The target is general stress protein CsbD from Mammaliicoccus.

Target sequence: MPKKNYENMWHELKSNVERNIISVYPEVKDHVTDYRAGQYNILEELGVQIDELEGNCDIQNIIDDMNRSGK

Starting binder sequence: SNLFEMTFKLIFEALLYEFKKKGMSSADLKELEKDMKELAKDYPDEPPSPSQLATIMNIMKKYIKKLKAKKKKKS

Co-folded model of the target and the binder:
């Protein structure tokens, strides 16, 4: 497989985590079930690992922005 | 329950690619592959559930720690 295709797969994984964080965040804010709170915690931790592996703060910045907007 | 659209197979390949790109040793890549194959053995073409995502997260955490330790030095 060309390296470019695997790079796209990594980008897709990162984008999936980002979109899921954005999607689940309002449910956590709105007094969701333990199930949804657990989902968000897992997604947030995945974001930490992705940022750690990439060496940036891209996903953490998205989370910080949502926290500011929700205020 | 499918928050995630990527299948286990695609997630697995993405992780191997990125860890290899970041300089993970062949030995550690084989261990990572083993852990991911064990997780996905019954559901390679399905997206992971939230609990399966937690397992993926823990696998990532384990191997990121190994990568950082071995990249610097490992006695």

All structures and outcomes here are computed rather than measured, with each effect judged by comparing predicted interfaces.

## Step 1: Positions 4 and 5

Problem: The starting binder, our first parent, receives F to T at position 4 and E to T at position 5. In its opening loop, F4 rests against target L13, N16 and V17, while E5 grazes N16. How does the variant rank?

Solution: It ranks about level, so the parent stays. T4 hydrogen-bonds to target N16, which may offset the lost aromatic packing.

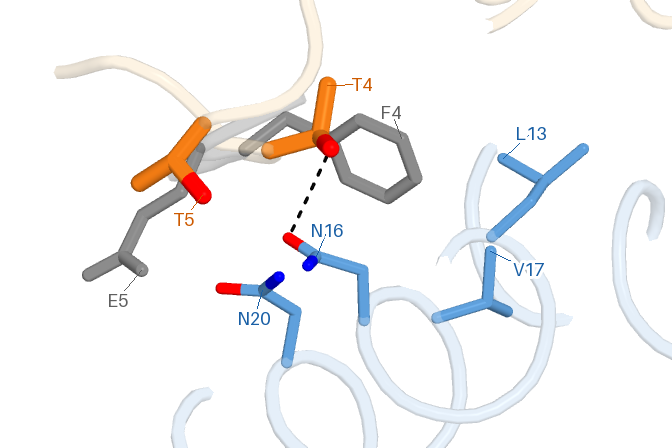
F to T at position 4 and E to T at position 5, with old side chains gray, new ones orange, and target L13, N16, V17 and N20 blue. These views use one predicted model apiece and draw its polar contacts as dashes; the text counts only contacts that most of the models share.

## Step 2: Positions 14 and 56

Problem: The edits are A to H at position 14 and I to W at position 56. In helix 1, A14 sits against target M9, W10 and L13; I56, in helix 3, has no consistent target partner. What happens to computed binding?

Solution: It goes down sharply, and both edits are dropped. The binder cannot be placed reliably. Histidine may crowd the interface, or tryptophan may disturb the binder's fold.

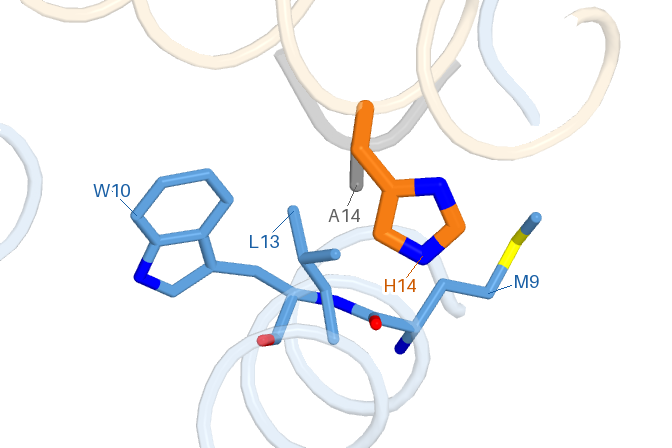
A to H at position 14, beside target M9, W10 and L13.

## Step 3: Positions 4 and 15

Problem: Binder F4 meets target L13, N16 and V17, while L15 in helix 1 only brushes target W10 and L13. What follows from F to Q at position 4 and L to F at position 15?

Solution: The ranking hardly moves, and the parent remains. Q4 makes backbone hydrogen bonds to target N16 and N20, and F15 reaches target W10, L13, L46 and L53. Binder L3 loses its hydrogen bond to N20, so gains and losses may cancel.

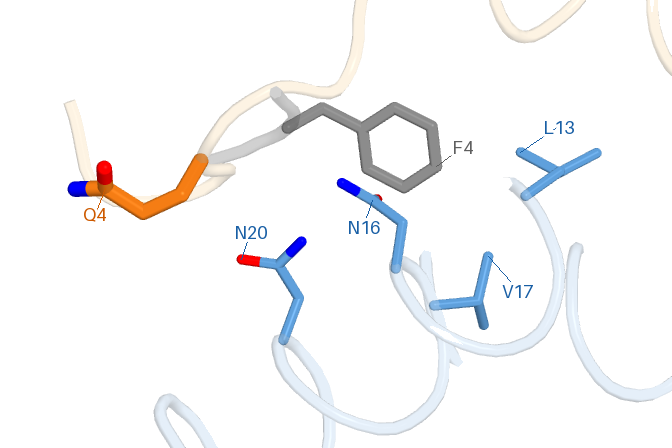
F to Q at position 4, with target L13, N16, V17 and N20.

## Step 4: Positions 15 and 57

Problem: This step pairs L to I at position 15 with M to N at position 57. L15 skims target W10 and L13, and M57 in helix 3 lies against target E45 and L46. Where does the pair rank?

Solution: It ranks better and becomes the parent. I15 settles against target L13, while N57 keeps methionine's partners and hydrogen-bonds to target E45 and Q49. Binder M60 also reaches target W10. Closer nonpolar packing or an amide suited to its polar neighbours could explain the gain.

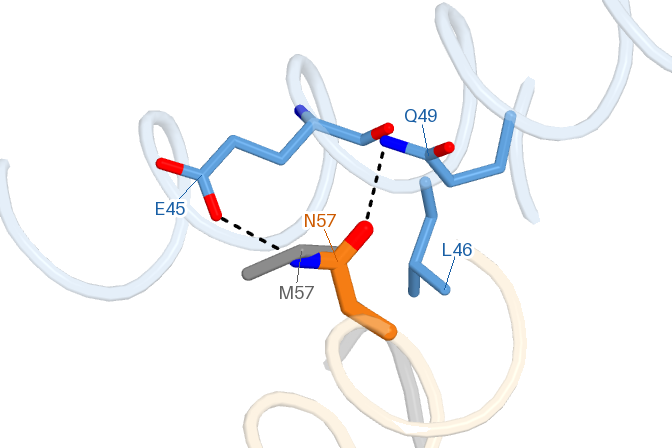
M to N at position 57, with target E45, L46 and Q49.

## Step 5: Positions 14 and 18

Problem: In helix 1, A14 touches target M9 and W10, and E18 touches target W10 and L53. How do A to L at position 14 and E to D at position 18 fare?

Solution: The variant scores below the parent and is discarded. L14 adds target Y6 and L13, and D18 keeps glutamate's partners, but binder I15 loses target L13. Leucine may be too bulky here, though the shorter acid could also contribute.

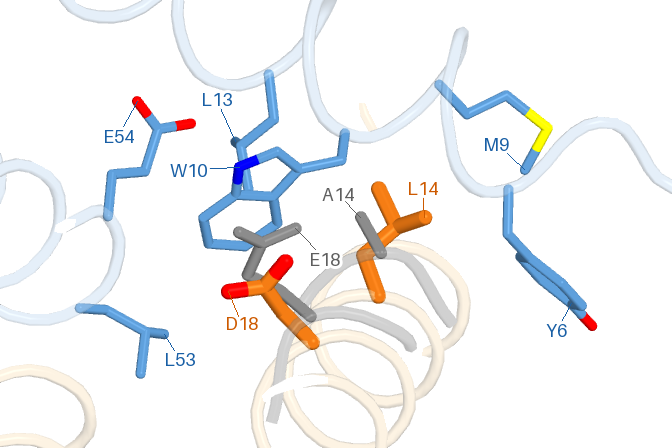
A to L at position 14 and E to D at position 18, near target Y6, M9, W10, L13 and L53.

## Step 6: Positions 6 and 64

Problem: Next come M to Y at position 6 and I to Y at position 64. Loop residue M6 contacts target E12 and L13; I64 in helix 3 contacts target Q49, E52 and L53. What do two tyrosines do?

Solution: They rank far worse and are not kept. Y6 trades target L13 for N16, and Y64 loses target Q49. The large rings may fit poorly where narrower nonpolar chains sit.

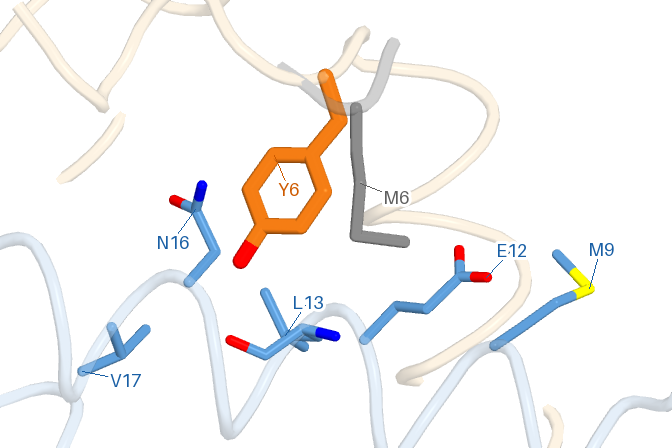
M to Y at position 6, near target E12, L13 and N16.

## Step 7: Positions 3 and 17

Problem: Binder loop residue L3 touches target N20, Q39 and L43, with a backbone hydrogen bond to N20. Y17 in helix 1 leans on target Y6. What is the effect of L to F at position 3 and Y to S at position 17?

Solution: Computed binding holds about steady, leaving the parent in place. F3 keeps the hydrogen bond and most of the packing, and S17 still meets target Y6. The ring at position 17 appears dispensable.

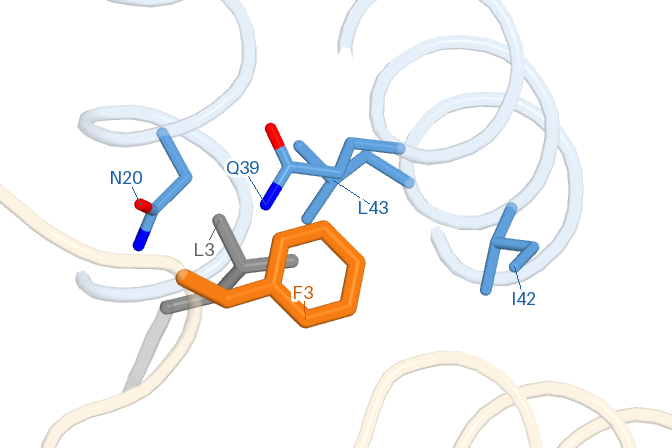
L to F at position 3, with target N20, Q39, I42 and L43.

## Step 8: Positions 18 and 57

Problem: The binder takes E to M at position 18 and N to I at position 57. E18 lies against target W10 and L53; N57 touches target E45 and L46 and hydrogen-bonds to E45 and Q49. How does the less polar pair score?

Solution: It scores alongside the parent, which stays. M18 keeps the same partners, while I57 gives up the hydrogen bonds and adds target I42. Nonpolar contact may replace polar bonding, or the edits may offset each other.

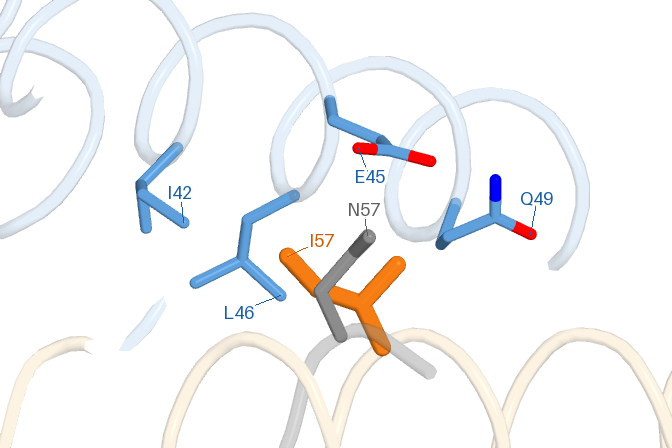
N to I at position 57, with target I42, E45, L46 and Q49.

## Step 9: Positions 31 and 72

Problem: Neither binder E31 in helix 2 nor K72 in helix 3 consistently reaches the target. Do E to D at position 31 and K to A at position 72 shift the ranking?

Solution: The ranking is essentially unchanged, and neither edit is kept. The new residues also stay clear of the target, which probably explains the tie.

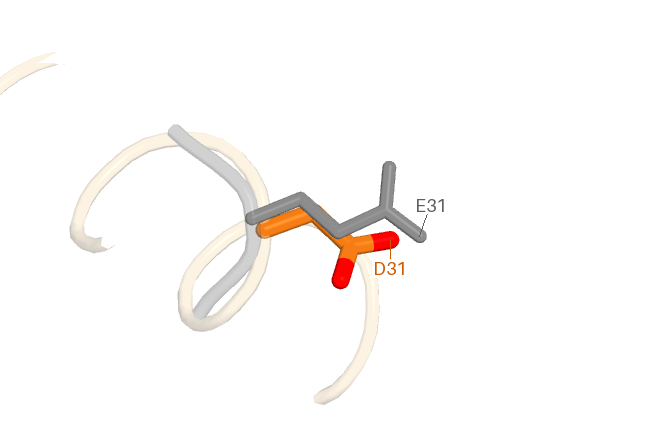
E to D at position 31, with no target residue near enough to show.

## Step 10: Positions 15 and 68

Problem: Binder I15 contacts target L13, and K68 in helix 3 forms a salt bridge with target E52. What comes of I to W at position 15 and K to E at position 68?

Solution: Computed binding goes down steeply, so the parent stands. W15 spreads across target W10, L13, Q49, I50 and L53, but binder M60 loses W10, and E68 puts a negative charge beside target E52. Repulsion, crowding or both may be responsible.

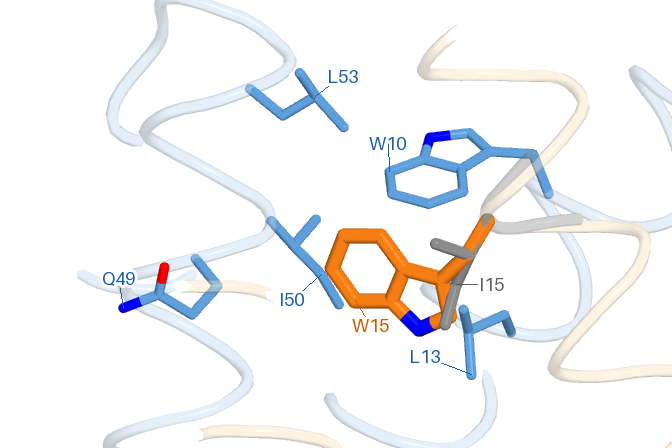
I to W at position 15, among target W10, L13, Q49, I50 and L53.

## Step 11: Positions 3 and 19

Problem: Consider L to E at position 3 with F to L at position 19. L3 meets target N20, Q39 and L43, while F19 in helix 1 meets target L53. How does this compare with the parent?

Solution: It ranks worse and is set aside. E3 hydrogen-bonds to target S23 but loses leucine's contacts, whereas L19 still reaches target L53. A charged residue may anchor the loop less well.

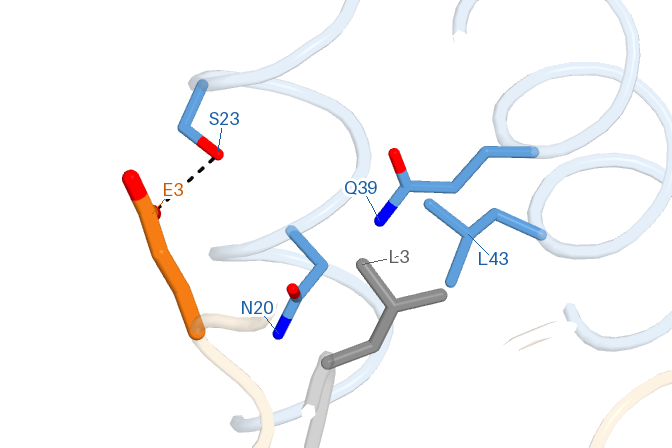
L to E at position 3, with target N20, S23, Q39 and L43.

## Step 12: Positions 17 and 50

Problem: Binder Y17 touches target Y6, and P50 in helix 3 touches target Y35 and Q39. Where do Y to L at position 17 and P to T at position 50 leave the design?

Solution: It roughly ties with the parent, which is retained. L17 keeps its partner, and T50 loses target Y35 but hydrogen-bonds to Q39, plausibly an even exchange.

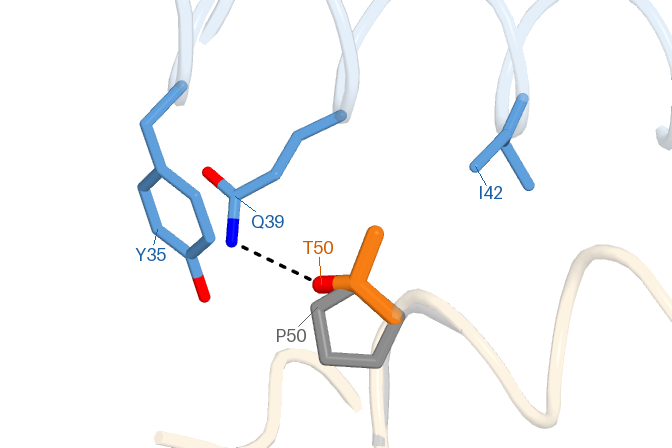
P to T at position 50, with target Y35, Q39 and I42.

## Step 13: Positions 3 and 10

Problem: Here L to F at position 3 accompanies L to K at position 10. L3 contacts target N20, Q39 and L43; L10 in helix 1 contacts target M9. Does computed binding move?

Solution: It stays much the same, and the parent continues. F3 retains only the backbone bond to target N20. K10 still touches target M9 and adds a salt bridge to target E12, perhaps balancing the reduced loop packing.

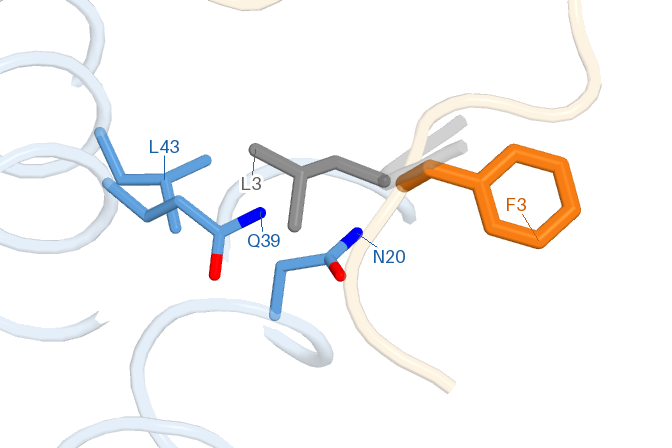
L to F at position 3, beside target N20, Q39 and L43.

## Step 14: Positions 19 and 22

Problem: F19 and K22, in binder helix 1, both rest on target L53. What results from F to R at position 19 and K to I at position 22?

Solution: The variant scores far below the parent and is dropped. Its placement is too uncertain to read contacts from. One possibility is that arginine's charge is poorly tolerated against the target's leucine.

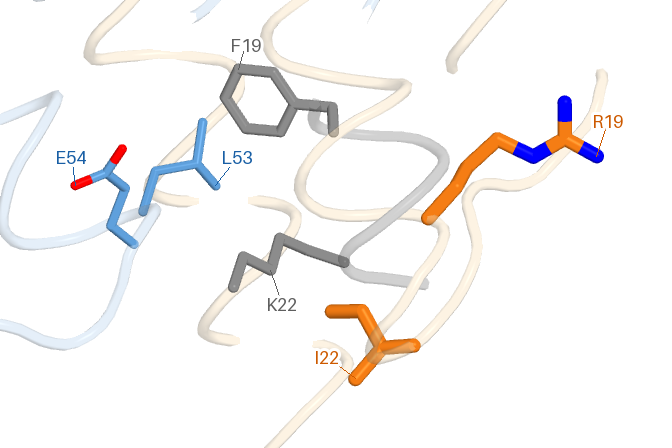
F to R at position 19 and K to I at position 22, overlaid on the parent's pose beside target L53 and E54.

## Step 15: Positions 50 and 57

Problem: The edits are P to L at position 50 and N to I at position 57. P50 touches target Y35 and Q39, and N57 engages target E45, L46 and Q49. How does computed binding respond?

Solution: It goes up, making this the new parent. L50 covers target Y35, G38, Q39 and I42, and I57 covers target I42, E45 and L46. The binder's loop also shifts, bringing L3 onto target V17 and L46. A continuous nonpolar surface around I42 may help. Since I57 only ties in step 8, L50 could matter, but neither edit is tested alone.

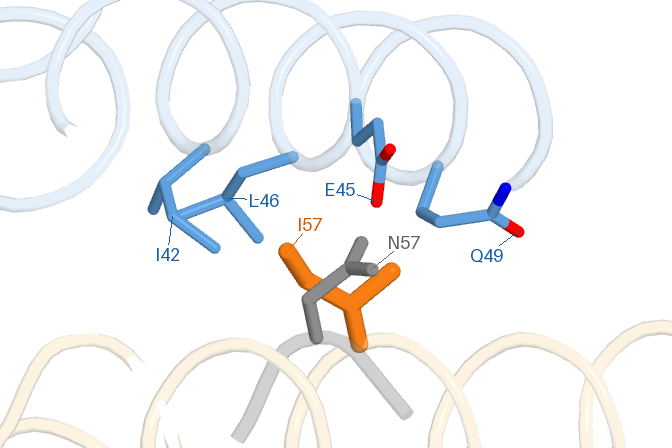
N to I at position 57, beside target I42, E45, L46 and Q49.

## Step 16: Positions 11 and 18

Problem: In helix 1, I11 grazes target L13, while E18 lies on target W10 and L53, near the like-charged target E54. What do I to L at position 11 and E to L at position 18 bring?

Solution: The pair ranks worse and is not carried forward. L11 contacts target L13, and L18 keeps W10 and L53. Binder M6 loses target N16 and binder M60 loses target W10, but the contacts offer no clear explanation.

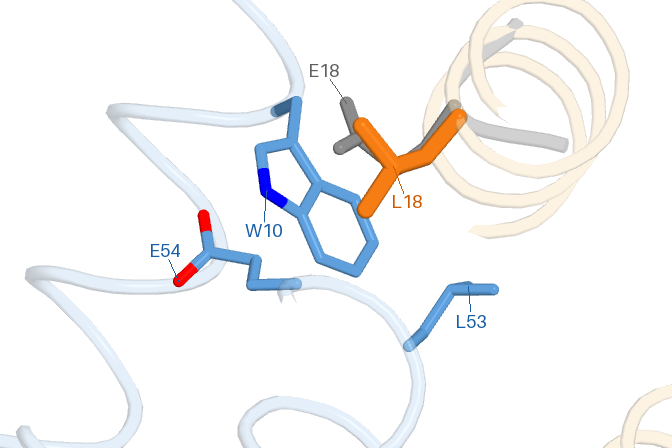
E to L at position 18, with target W10, L53 and E54.

## Step 17: Positions 2 and 67

Problem: Binder loop residue N2 brushes target N16 and N20, and L67 in helix 3 brushes target L53. How do N to Y at position 2 and L to I at position 67 score?

Solution: They score below the parent, which stays. Neither new residue holds a target contact, and binder L3 leaves target V17 and L46. The cost may come indirectly from this loop shift.

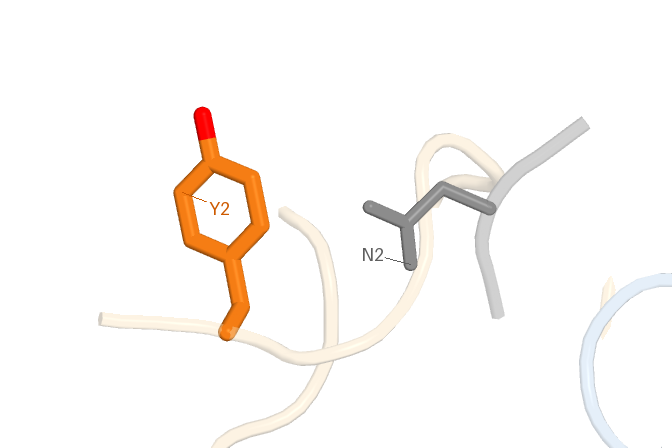
N to Y at position 2, with the parent overlaid on the new pose and no target residue near enough to show.

## Step 18: Positions 15 and 57

Problem: Binder I15 now only skims target W10 and L13, while I57 contacts target I42, E45 and L46. What happens with I to L at position 15 and I to A at position 57?

Solution: Computed binding goes down, and the edits are discarded. L15 makes similarly light contact, but A57 no longer reaches target I42, and the loop shifts. Alanine may be too short for this patch.

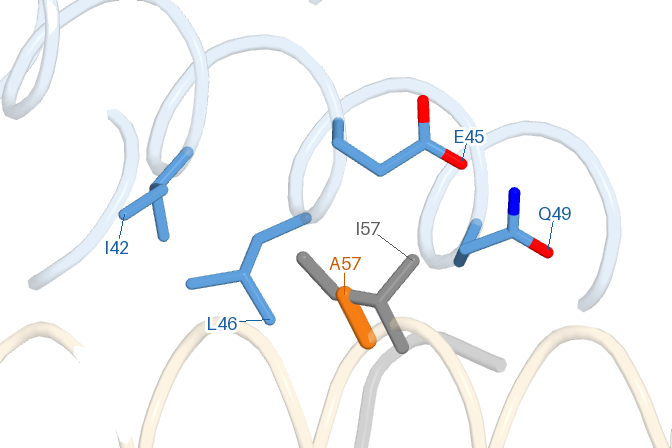
I to A at position 57, with target I42, E45, L46 and Q49.

## Step 19: Positions 11 and 54

Problem: Binder I11 lightly touches target L13, and A54 in helix 3 just reaches target I42. How do I to Y at position 11 and A to M at position 54 rank?

Solution: They rank about even with the parent, which is kept. Both larger residues make fuller contact with those partners, suggesting room for bulk but little reward for it.

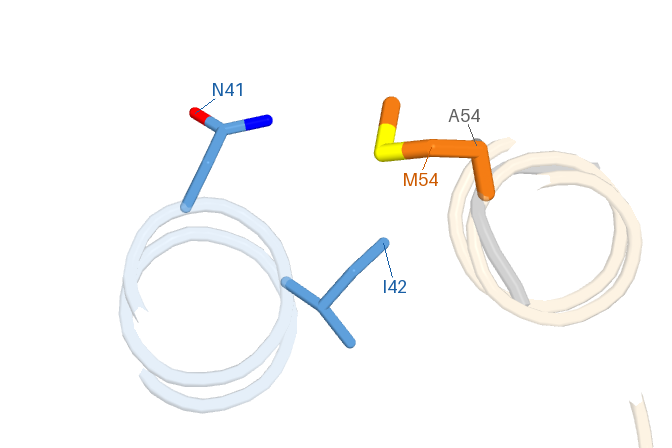
A to M at position 54, with target N41 and I42.

## What the target wants

The best design comes from step 15 and ranks far better than the start, with a confidently predicted interface. It carries L to I at position 15, P to L at position 50 and, by way of asparagine, M to I at position 57.

Final binder sequence: SNLFEMTFKLIFEAILYEFKKKGMSSADLKELEKDMKELAKDYPDEPPSLSQLATIINIMKKYIKKLKAKKKKKS

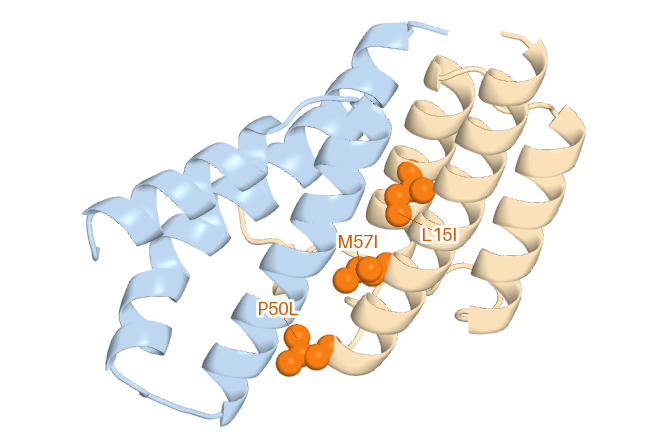
The final complex, with the target pale blue, the binder pale orange and side chains that differ from the start as orange spheres.

Because edits come in pairs, preferences at single positions are inferences. In binder helix 3, the predictions favor medium-sized nonpolar residues, L50 and I57, around target I42. M60 and I64 extend that surface toward target Q49 and L53, and a positive K68 faces target E52.

In helix 1, they favor a small A14 against target M9, W10 and L13, a moderate nonpolar residue at position 15, and E18, F19 and K22 around target L53. In the loop, they favor a nonpolar residue at position 3 with its backbone bonded to target N20. Binder positions 4 and 17 appear more tolerant.

The predictions disfavor designs with bulk at binder position 14, tyrosines at 6 and 64, an acid at 3 or 68, or arginine at 19. They also give no dependable reward for simply adding contacts.